Binder design against shikimate kinase from Ruegeria pomeroyi

The target is shikimate kinase from Ruegeria pomeroyi, an enzyme that phosphorylates shikimate on the route to aromatic amino acids. The site spans several helices, the loops around them and a little strand surface.

Target sequence: MSKIEHNSAKTIDGGAAALHKTVVMVGMMGAGKTAVGRALAQRLGVPFLDSDAEIESAANMSIPEIFERDGEAFFRDRESRVIARLLEGAPCVLSTGGGAFLAEANRRMISEHGVSVWLKADLTVLWNRVRHKDTRPLLRTADPRATLRALYEARVPLYSEADLCVISDGETSIEQMVDRVIAALATRKDVLELS

Starting design, an 82-residue minibinder with four helices: SLSFEEAADLFIKFLLREKAKTSDKAIMDEKYFTVLDYLDRHVDGNGPVTEEQVDRFVSNLFKYFPGIDPKTLQLYRMFLLQ

A model of the two together, with the target as the first chain:
């Protein structure tokens, strides 16, 4: 229990809220998982942790080195063990690599001992975020929109297995997104208790 | 900690070994996305990455994995520069 910086008893301003289970943010790249996750952790007064950083710390080795030396299957086993340990500790907001949610065992473990929250951004929102950062297209005639659609459609069934879903529409501020995530978490009294 | 180039080089070696194990396009596509996801997260943690660094990585992907559709390579580039 005690390896995480704060326990679940930490009060947010006079007993306003208590997080009882770790929250795992899931969703496509570009959905805002990290920004919303960090802000949520700050609002709830709990740590924001990254499973990749925890894996590297435990292994005293970088993830690319683990992949190259030991392979993906070994990495996935270590990843599952680290996630299990973090879920048993004090409640936090946990960021994981995108591949962590692909494994059924991980989804089950998160749902049983924590809670997963899908930040669902529709395809239009994702496309607008991604294309605005590209200052010099690799191929002028290439239009990767169809490729993004295919990736999105392949991932939606996976992410829809999350315990909770919150819509990201692109016009909502990070703080408004946090408000929506807290409201969703509060529908689960075993997860978040508001007084 | 590893630079973007060091991480990318290690992942290319990993992908080459995995490609030798399978002809299944969907299996390899998931591995490319796994690598992409880590590199995207690595960029956030280690400061800004340049377009030149990303273009070198994407060029290496094209060189070593010529079966990847150019539209897919463009999407990878866009994700890494976001």
């Amino acid at each position: 229990m005690s390896k995480i910086e704060h326990n679940s008893a930490k009060t947010i301003d006079g007993g306003a809220a208590a997080l009882h289970k770790t929250v795992v943010m899931v969703g496509m790249m570009g959905a805002g998982k990290t920004a919303v996750g960090r802000a949520l952790a700050q609002r709830l007064g709990v740590p924001f942790l990254d499973s990749d950083a925890e894996i590297e710390s435990a292994a005293n080795m970088s993830i690319p080195e683990i992949f190259e030396r030991d392979g993906e299957a070994f990495f996935r086993d270590r990843e599952s063990r680290v996630i299990a340990r973090l879920l048993e500790g004090a409640p936090c907001v946990l960021s994981t690599g995108g591949g962590a949610f692909l494994a059924e065992a991980n989804r089950r473990m998160i749902s049983e001992h924590g809670v997963s929250v899908w930040l669902k951004a529709d395809l239009t929102v994702l496309w607008n975020r991604v294309r605005h950062k590209d200052t010099r297209p690799l191929l002028r005639t290439a239009d990767p929109r169809a490729t993004l659609r295919a990736l999105y459609e392949a991932r939606v069934p996976l992410y829809s297995e999350a315990d909770l879903c919150v819509i990201s529409d692109g016009e909502t501020s990070i703080e408004q997104m946090v408000d929506r995530v807290i409201a969703a978490l509060a529908t689960r009294k075993d997860v978040l208790e508001l007084s | 900690s590893l630079s973007f180039e060091e991480a990318a080089d290690l992942f290319i070696k990993f992908l080459l070994r995995e490609k030798a194990k399978t002809s299944d396009k969907a299996i390899m596509d998931e591995k490319y996305f796994t690598v992409l996801d880590y590199l995207d997260r690595h960029v956030d943690g280690n400061g800004p990455v340049t377009e030149e660094q990303v273009d070198r990585f994407v060029s290496n992907l094209f060189k070593y994995f010529p079966g990847i559709d150019p539209k897919t390579l463009q999407l990878y580039r866009m994700f890494l520069l976001q």

All structures and shifts in binding here come from computation, not experiment. Changes are always made to the binder, and each design is built on and compared with the template, meaning the best design so far.

1. Problem: Binder F14 rests on target F67 and E72, K31 forms a salt bridge with target E72, F33 lies against target L151, and E51 sits near the like charge of target D134. Tell me whether F14R+K31Y+F33V+E51Q leaves predicted binding better or worse. Solution: Far worse, so the template stays. R14 hydrogen-bonds to the backbone around target E68, and Q51 to target T135, but Y31 offers only packing and V33 no longer reaches target L151. Losing a charge pair and nonpolar bulk probably outweighs the new bonds.

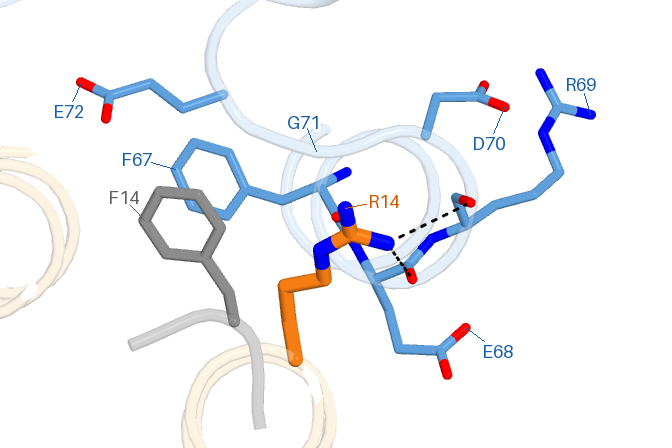
F14R beside target F67, E68 and E72, with the old side chain gray, the new one orange and target residues blue. Only one of the repeated predictions is pictured each time, with dashes for its possible hydrogen bonds; the discussion ignores those that don't recur across predictions.

2. Problem: Binder F11, in helix 1, covers target P64 and F67, while D37, in helix 2, hydrogen-bonds to the backbone of target G98. Does F11N+D37Q weaken the interaction? Solution: Yes, it is predicted to weaken, and both changes are dropped. N11 touches only target P64, and Q37 leans on target M29 and G98 without the hydrogen bond. Either loss could be responsible.

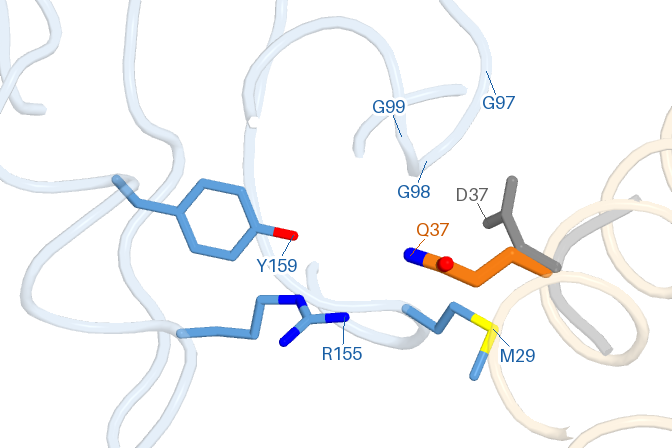
D37Q with target M29, G97, G98 and G99.

3. Problem: Binder L2, in the opening loop, touches target S62 and P64, F11 covers target P64 and F67, and K13 and R17 both meet target E68. Explain what L2I+F11T+K13R+R17K does to binding. Solution: It impairs predicted binding, and the template stands. I2 keeps only target S62, T11 loses target F67, and R13 hardly reaches target E68, although K17 retains the salt bridge and backbone hydrogen bond there. Thinner packing along this face is a plausible cause.

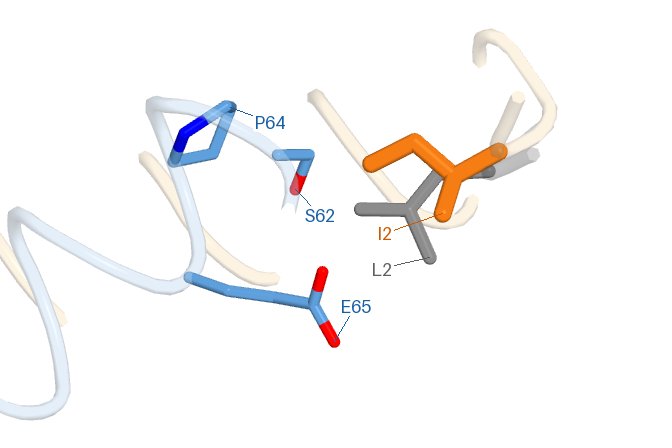
L2I near target S62, P64 and E65.

4. Problem: Binder F11 and F14 together cover target P64, F67 and E72, while G45 in helix 2 and F62 in helix 3 have no lasting partner on the target. True or false: F11M+F14W+G45R+F62K would cost some binding. Solution: False; the design gains predicted binding and becomes the template. M11 and W14 keep the old partners, K62 stays out of contact, and R45 forms salt bridges with target D50 and D52. A positive charge beside this acidic patch is an appealing explanation, though no change is tested alone.

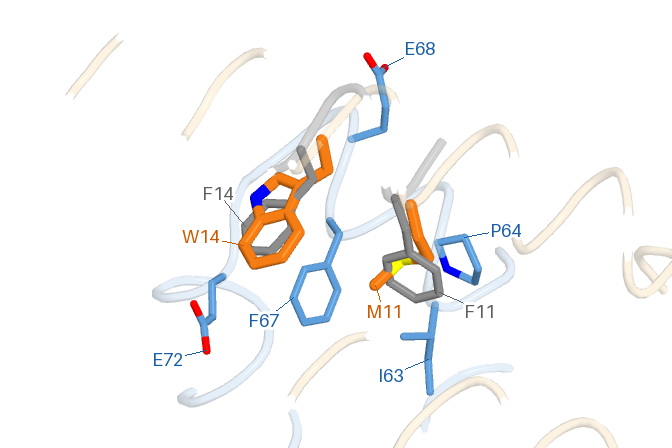
F14W and F11M against target P64, F67 and E72.

5. Problem: Binder M11 touches target P64 and F67, and loop residue S23 has no stable contact. In helix 4, K71 meets target A142 and D143, and Q74 hydrogen-bonds to target D134. Is M11T+S23K+K71G+Q74E predicted to strengthen or weaken binding? Solution: Neither; predicted binding stays about the same, and the template is kept. T11 loses target F67 and G71 only grazes the surface. E74 sits near the like charge of target D134 but bonds to the backbone of target L138, which may partly compensate.

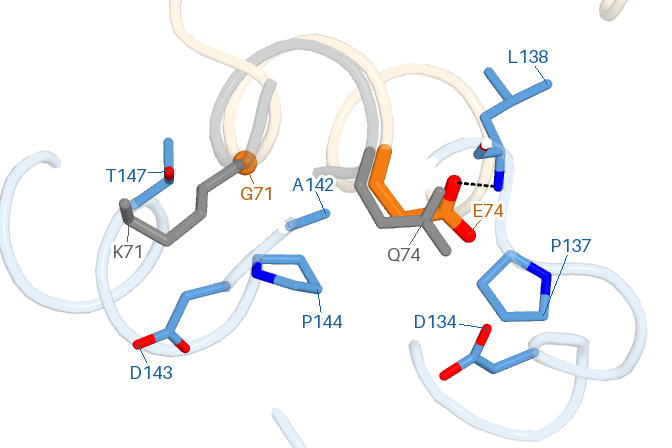
Q74E and K71G with target D134, L138, D143 and P144.

6. Problem: Binder A7 grazes target P64, and D37 bonds to the backbone of target G98. Binder R41, in helix 2, forms salt bridges with target D50 and D52 and hydrogen bonds with target S95 and T96. Sort A7M+D37T+R41K into one of three bins: stronger binder, weaker binder, or no change. Solution: Weaker binder, as computed, so it is set aside. M7 rests on target P64 and K41 keeps both salt bridges, but the hydrogen bonds from positions 37 and 41 vanish. This suggests that charge alone is not enough here.

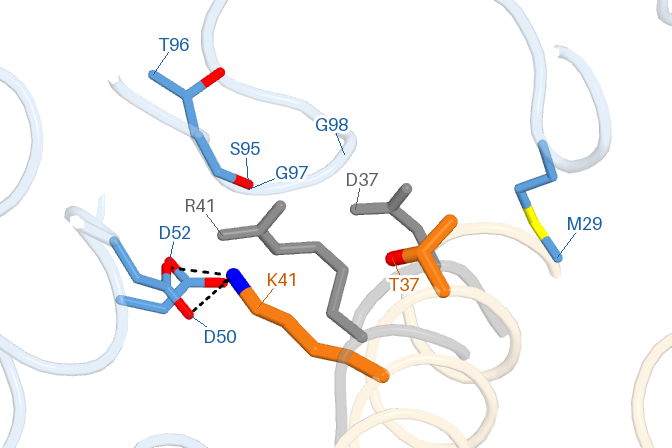
R41K and D37T among target D50, D52, S95, T96 and G98.

7. Problem: Binder M11 lies on target P64 and F67, and R17 holds target E68 by both side chain and backbone. Tell me whether M11T+R17K leaves binding better or worse than the template's. Solution: Worse in the prediction, and neither change is kept. T11 loses target F67, while K17 keeps the salt bridge but not the backbone bond. Design 5 tolerates similar losses, so these contacts do not fully explain the result.

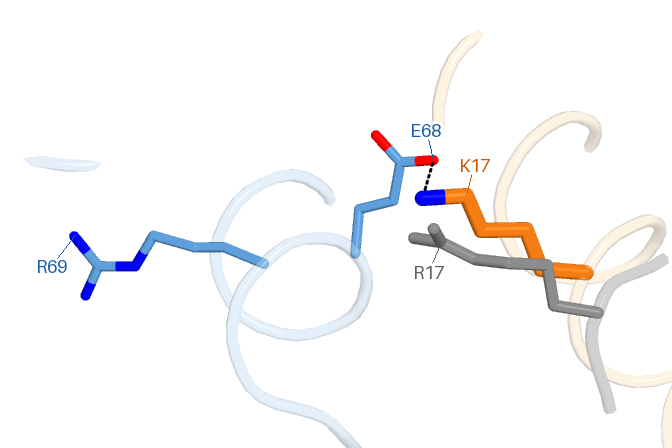
R17K beside target E68 and R69.

8. Problem: In helix 4, binder R77 lies against the like-charged target R136, and F79 nestles among target M29, V130 and L148. Does R77H+F79G weaken the interaction? Solution: Yes, the modelled interaction weakens, and the template stays. H77 touches target T135, L138 and L139, while G79 merely brushes target M29. Glycine has no side chain to fill this hydrophobic patch, a likely cost, although losing the arginine may also matter.

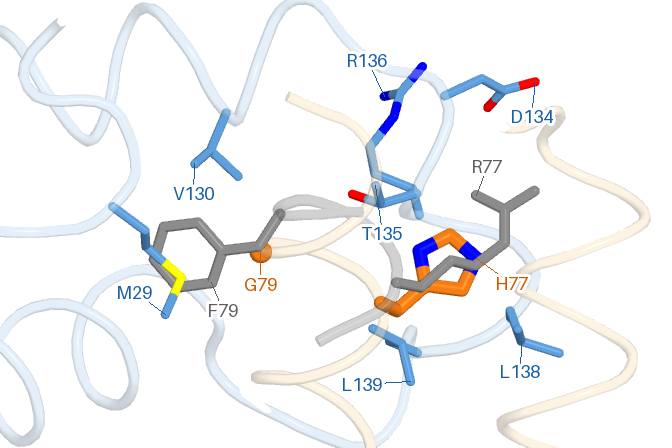
R77H and F79G with target M29, V130, R136 and L138.

9. Problem: Binder M78, in helix 4, touches target W127, V130, R131, D134 and P144, F79 meets target M29, V130 and L148, and terminal Q82 skims the area around target K133. Explain what M78L+F79L+Q82N does to binding. Solution: It leaves predicted binding essentially unchanged and is not adopted. Both leucines reach fewer partners but retain target V130, and the N82 backbone hydrogen-bonds to target K133. Leucine seems to supply enough nonpolar bulk here.

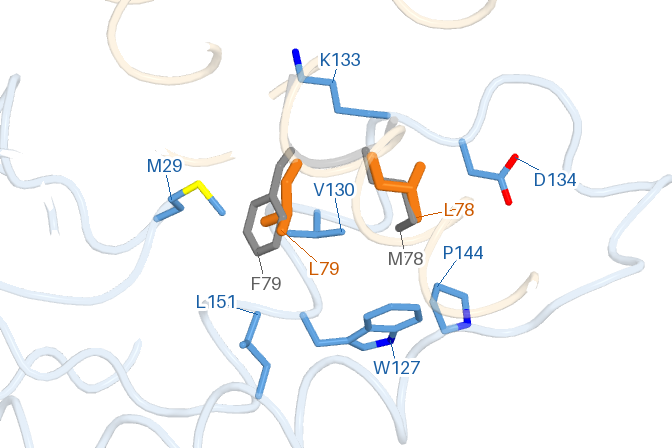
M78L and F79L near target M29, W127, V130 and K133.

10. Problem: Binder T34, in helix 2, touches target F67, R45 pairs with target D50 and D52, and R77 lies against target R136. True or false: T34M+R45K+R77Q would cost some binding. Solution: True, predicted binding drops, and the template holds. M34 adds contact with target E72 and Q77 bonds to target T135, but K45 pairs only with target D50. Binder R41 also loses its bonds to target D50 and S95. A looser hold on the acidic patch may contribute.

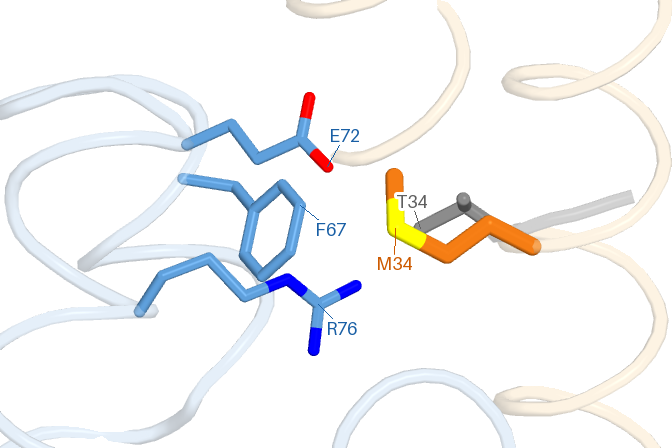
Binder T34M beside target F67, E72 and R76.

11. Problem: Binder E30, in helix 2, forms a salt bridge with target R155, and L75, in helix 4, sits on target P144, T147 and L148. Is E30N+L75F predicted to strengthen or weaken binding? Solution: Neither; predicted binding is about level, so the template remains. N30 gives up the salt bridge, while the larger F75 also reaches target L151, perhaps an even trade. Binder R41 loses the same bonds as in design 10, so that loss need not be decisive.

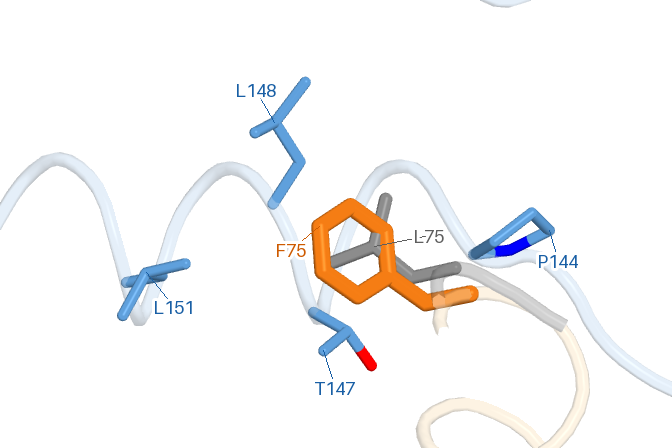
L75F against target P144, T147, L148 and L151.

12. Problem: Binder M11 covers target P64 and F67, K13 grazes target E68, and D40, in helix 2, touches target M29. Sort M11T+K13R+D40H as stronger binder, weaker binder, or no change. Solution: Weaker binder by prediction, and it is discarded. T11 again misses target F67, and H40 stays on target M29. R13 gains a salt bridge to target E68 as binder R17 loses its own, so the new pair probably does little to offset the lost packing.

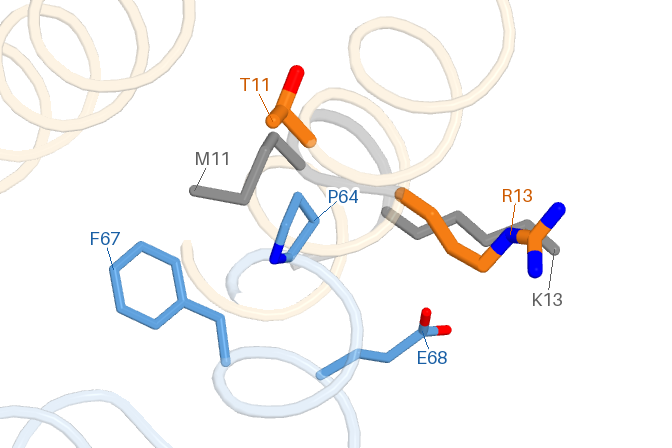
M11T and K13R with target P64, F67 and E68.

13. Problem: Binder A7, in helix 1, scarcely reaches target P64, and K71 rests on target A142 and D143. Tell me whether A7I+K71N leaves binding better or worse. Solution: Neither; computed binding looks about equal, and the template is unchanged. I7 settles on target P64, and N71 bonds to the backbone of target D143. Binder L2 and M11 lose some packing, which may cancel those gains.

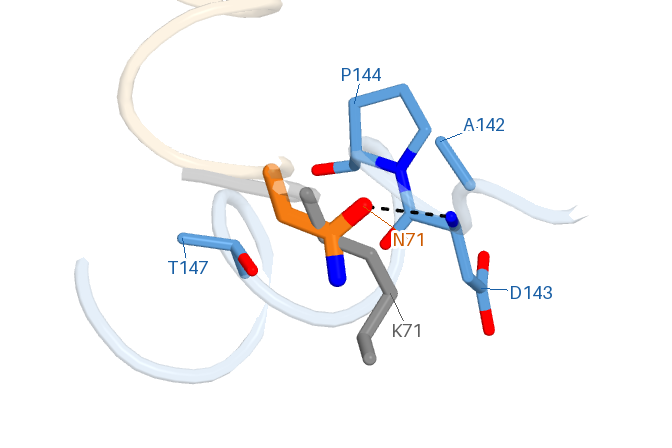
K71N near target A142, D143, P144 and T147.

14. Problem: Binder D44, in helix 2, hydrogen-bonds to the target's T34, and T72, in helix 4, just brushes target T147. Does D44E+T72I weaken the interaction? Solution: No, the predicted interaction tightens slightly, and this design becomes the template. E44 and I72 make the same contacts as their predecessors, leaving no direct explanation. Elsewhere binder R45 gains a salt bridge to target E56, but that also appears in designs that do not improve.

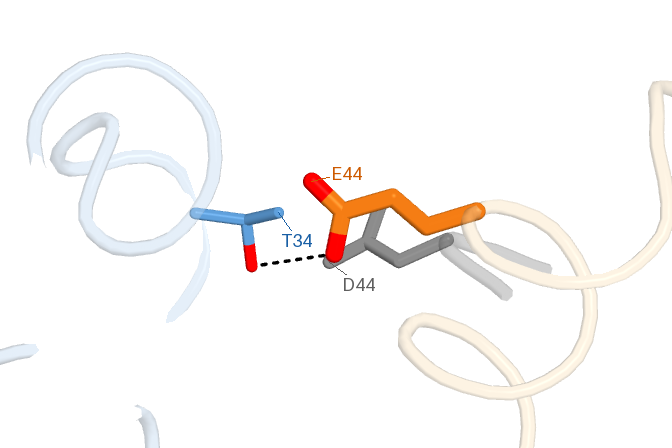
D44E beside target T34.

15. Problem: Binder M11 covers target P64 and F67, F33 in helix 2 touches target L151, and R77 now forms a salt bridge with target D134. Explain what M11E+F33Y+R77H does to binding. Solution: It greatly impairs predicted binding and is not carried forward. Y33 keeps target L151, but E11 loses target F67 and H77 has no stable contact. Putting a carboxylate on a nonpolar patch while removing a salt bridge probably accounts for much of the fall.

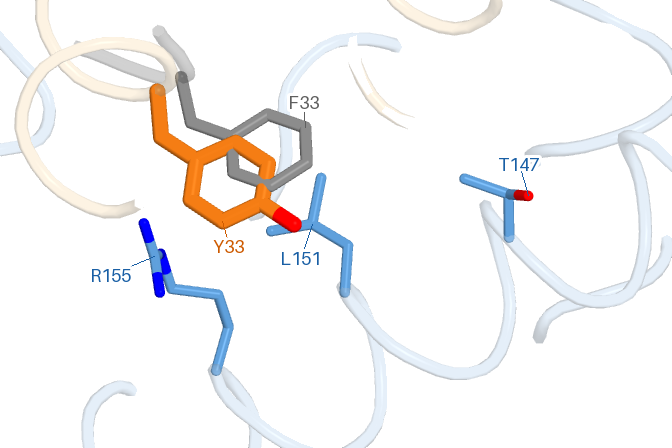
F33Y with target T147, L151 and R155.

16. Problem: In helix 1, binder L10 touches target P64, E65 and E68, and W14 meets target F67 and E72. Binder K71 lies along target A142 to P144, and M78 against target W127, V130 and R131. True or false: L10N+W14Y+K71S+M78L would cost some binding. Solution: False; predicted binding is retained at about the same level, and the template stays. N10 and L78 keep the old partners, Y14 hydrogen-bonds to target E72, and S71 to the backbone of target D143. Preserving a ring at 14 and a hydrophobic side chain at 78 may explain the tolerance.

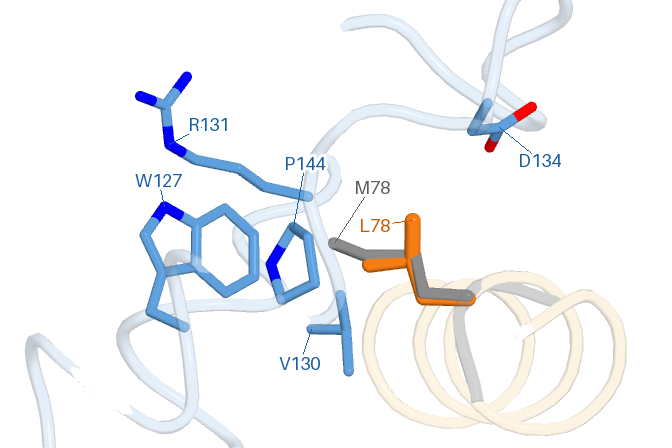
M78L among target W127, V130, R131 and P144.

17. Problem: Binder L2 touches target S62 and P64, R17 holds target E68, and D40 now only grazes target M29. Is L2I+R17K+D40Y predicted to strengthen or weaken binding? Solution: Predicted to strengthen it slightly, making this the template. I2 and K17 preserve the existing contacts, while Y40 lies on target M29 and hydrogen-bonds to the backbone of target G30. Tyrosine's ring and hydroxyl plausibly suit this loop, although its effect is not isolated.

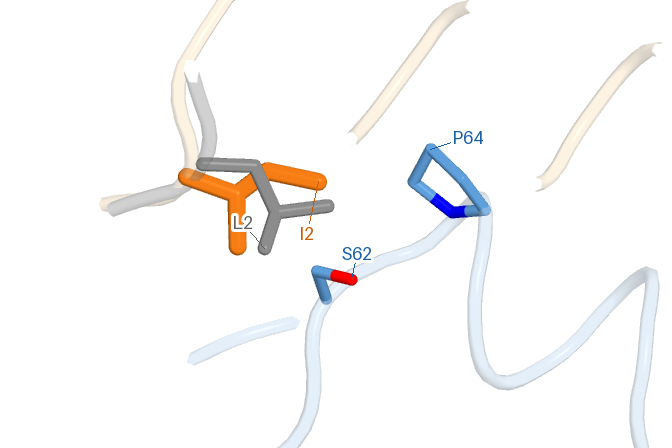
L2I beside target S62 and P64.

Design 17 is the best overall and is predicted to bind far better than the start, with a confidently modelled interface. It carries L2I+F11M+F14W+R17K+D40Y+D44E+G45R+F62K+T72I.

Final sequence: SISFEEAADLMIKWLLKEKAKTSDKAIMDEKYFTVLDYLYRHVERNGPVTEEQVDRFVSNLKKYFPGIDPKILQLYRMFLLQ

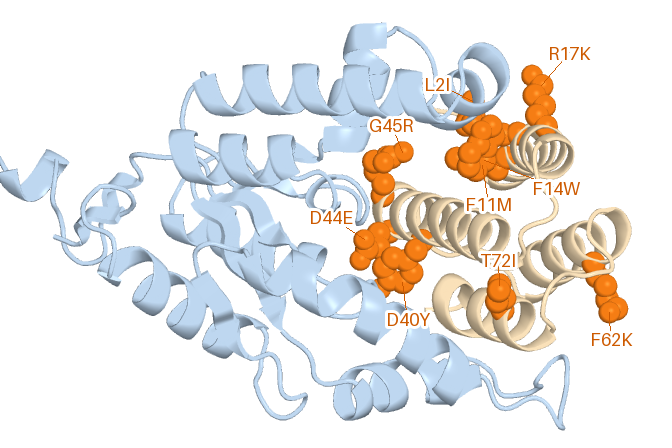
The final complex, with the target pale blue, the binder pale orange and side chains that differ from the start as orange spheres.

Because every design combines changes, preferences at single positions are inferences. In binder helix 1, the predictions favor methionine or phenylalanine at 11 and an aromatic ring at 14, covering target P64 and F67, with arginine or lysine at 17 facing target E68. In helix 2, they favor arginines at 41 and 45 for target D50 and D52, aspartate at 37 for the backbone of target G98 and, more tentatively, tyrosine at 40 and glutamate at 44. In helix 4, they favor sizeable hydrophobic side chains at 75, 78 and 79 around target V130, P144 and L148, plus arginine at 77, while binder position 71 is permissive.

The predictions generally disfavor short polar or acidic side chains at binder position 11, although one design tolerates threonine. They also argue against replacing binder D37, R41, R45 or R77, shrinking F79 to glycine, or removing the rings at 14 and 33 together with the lysine at 31.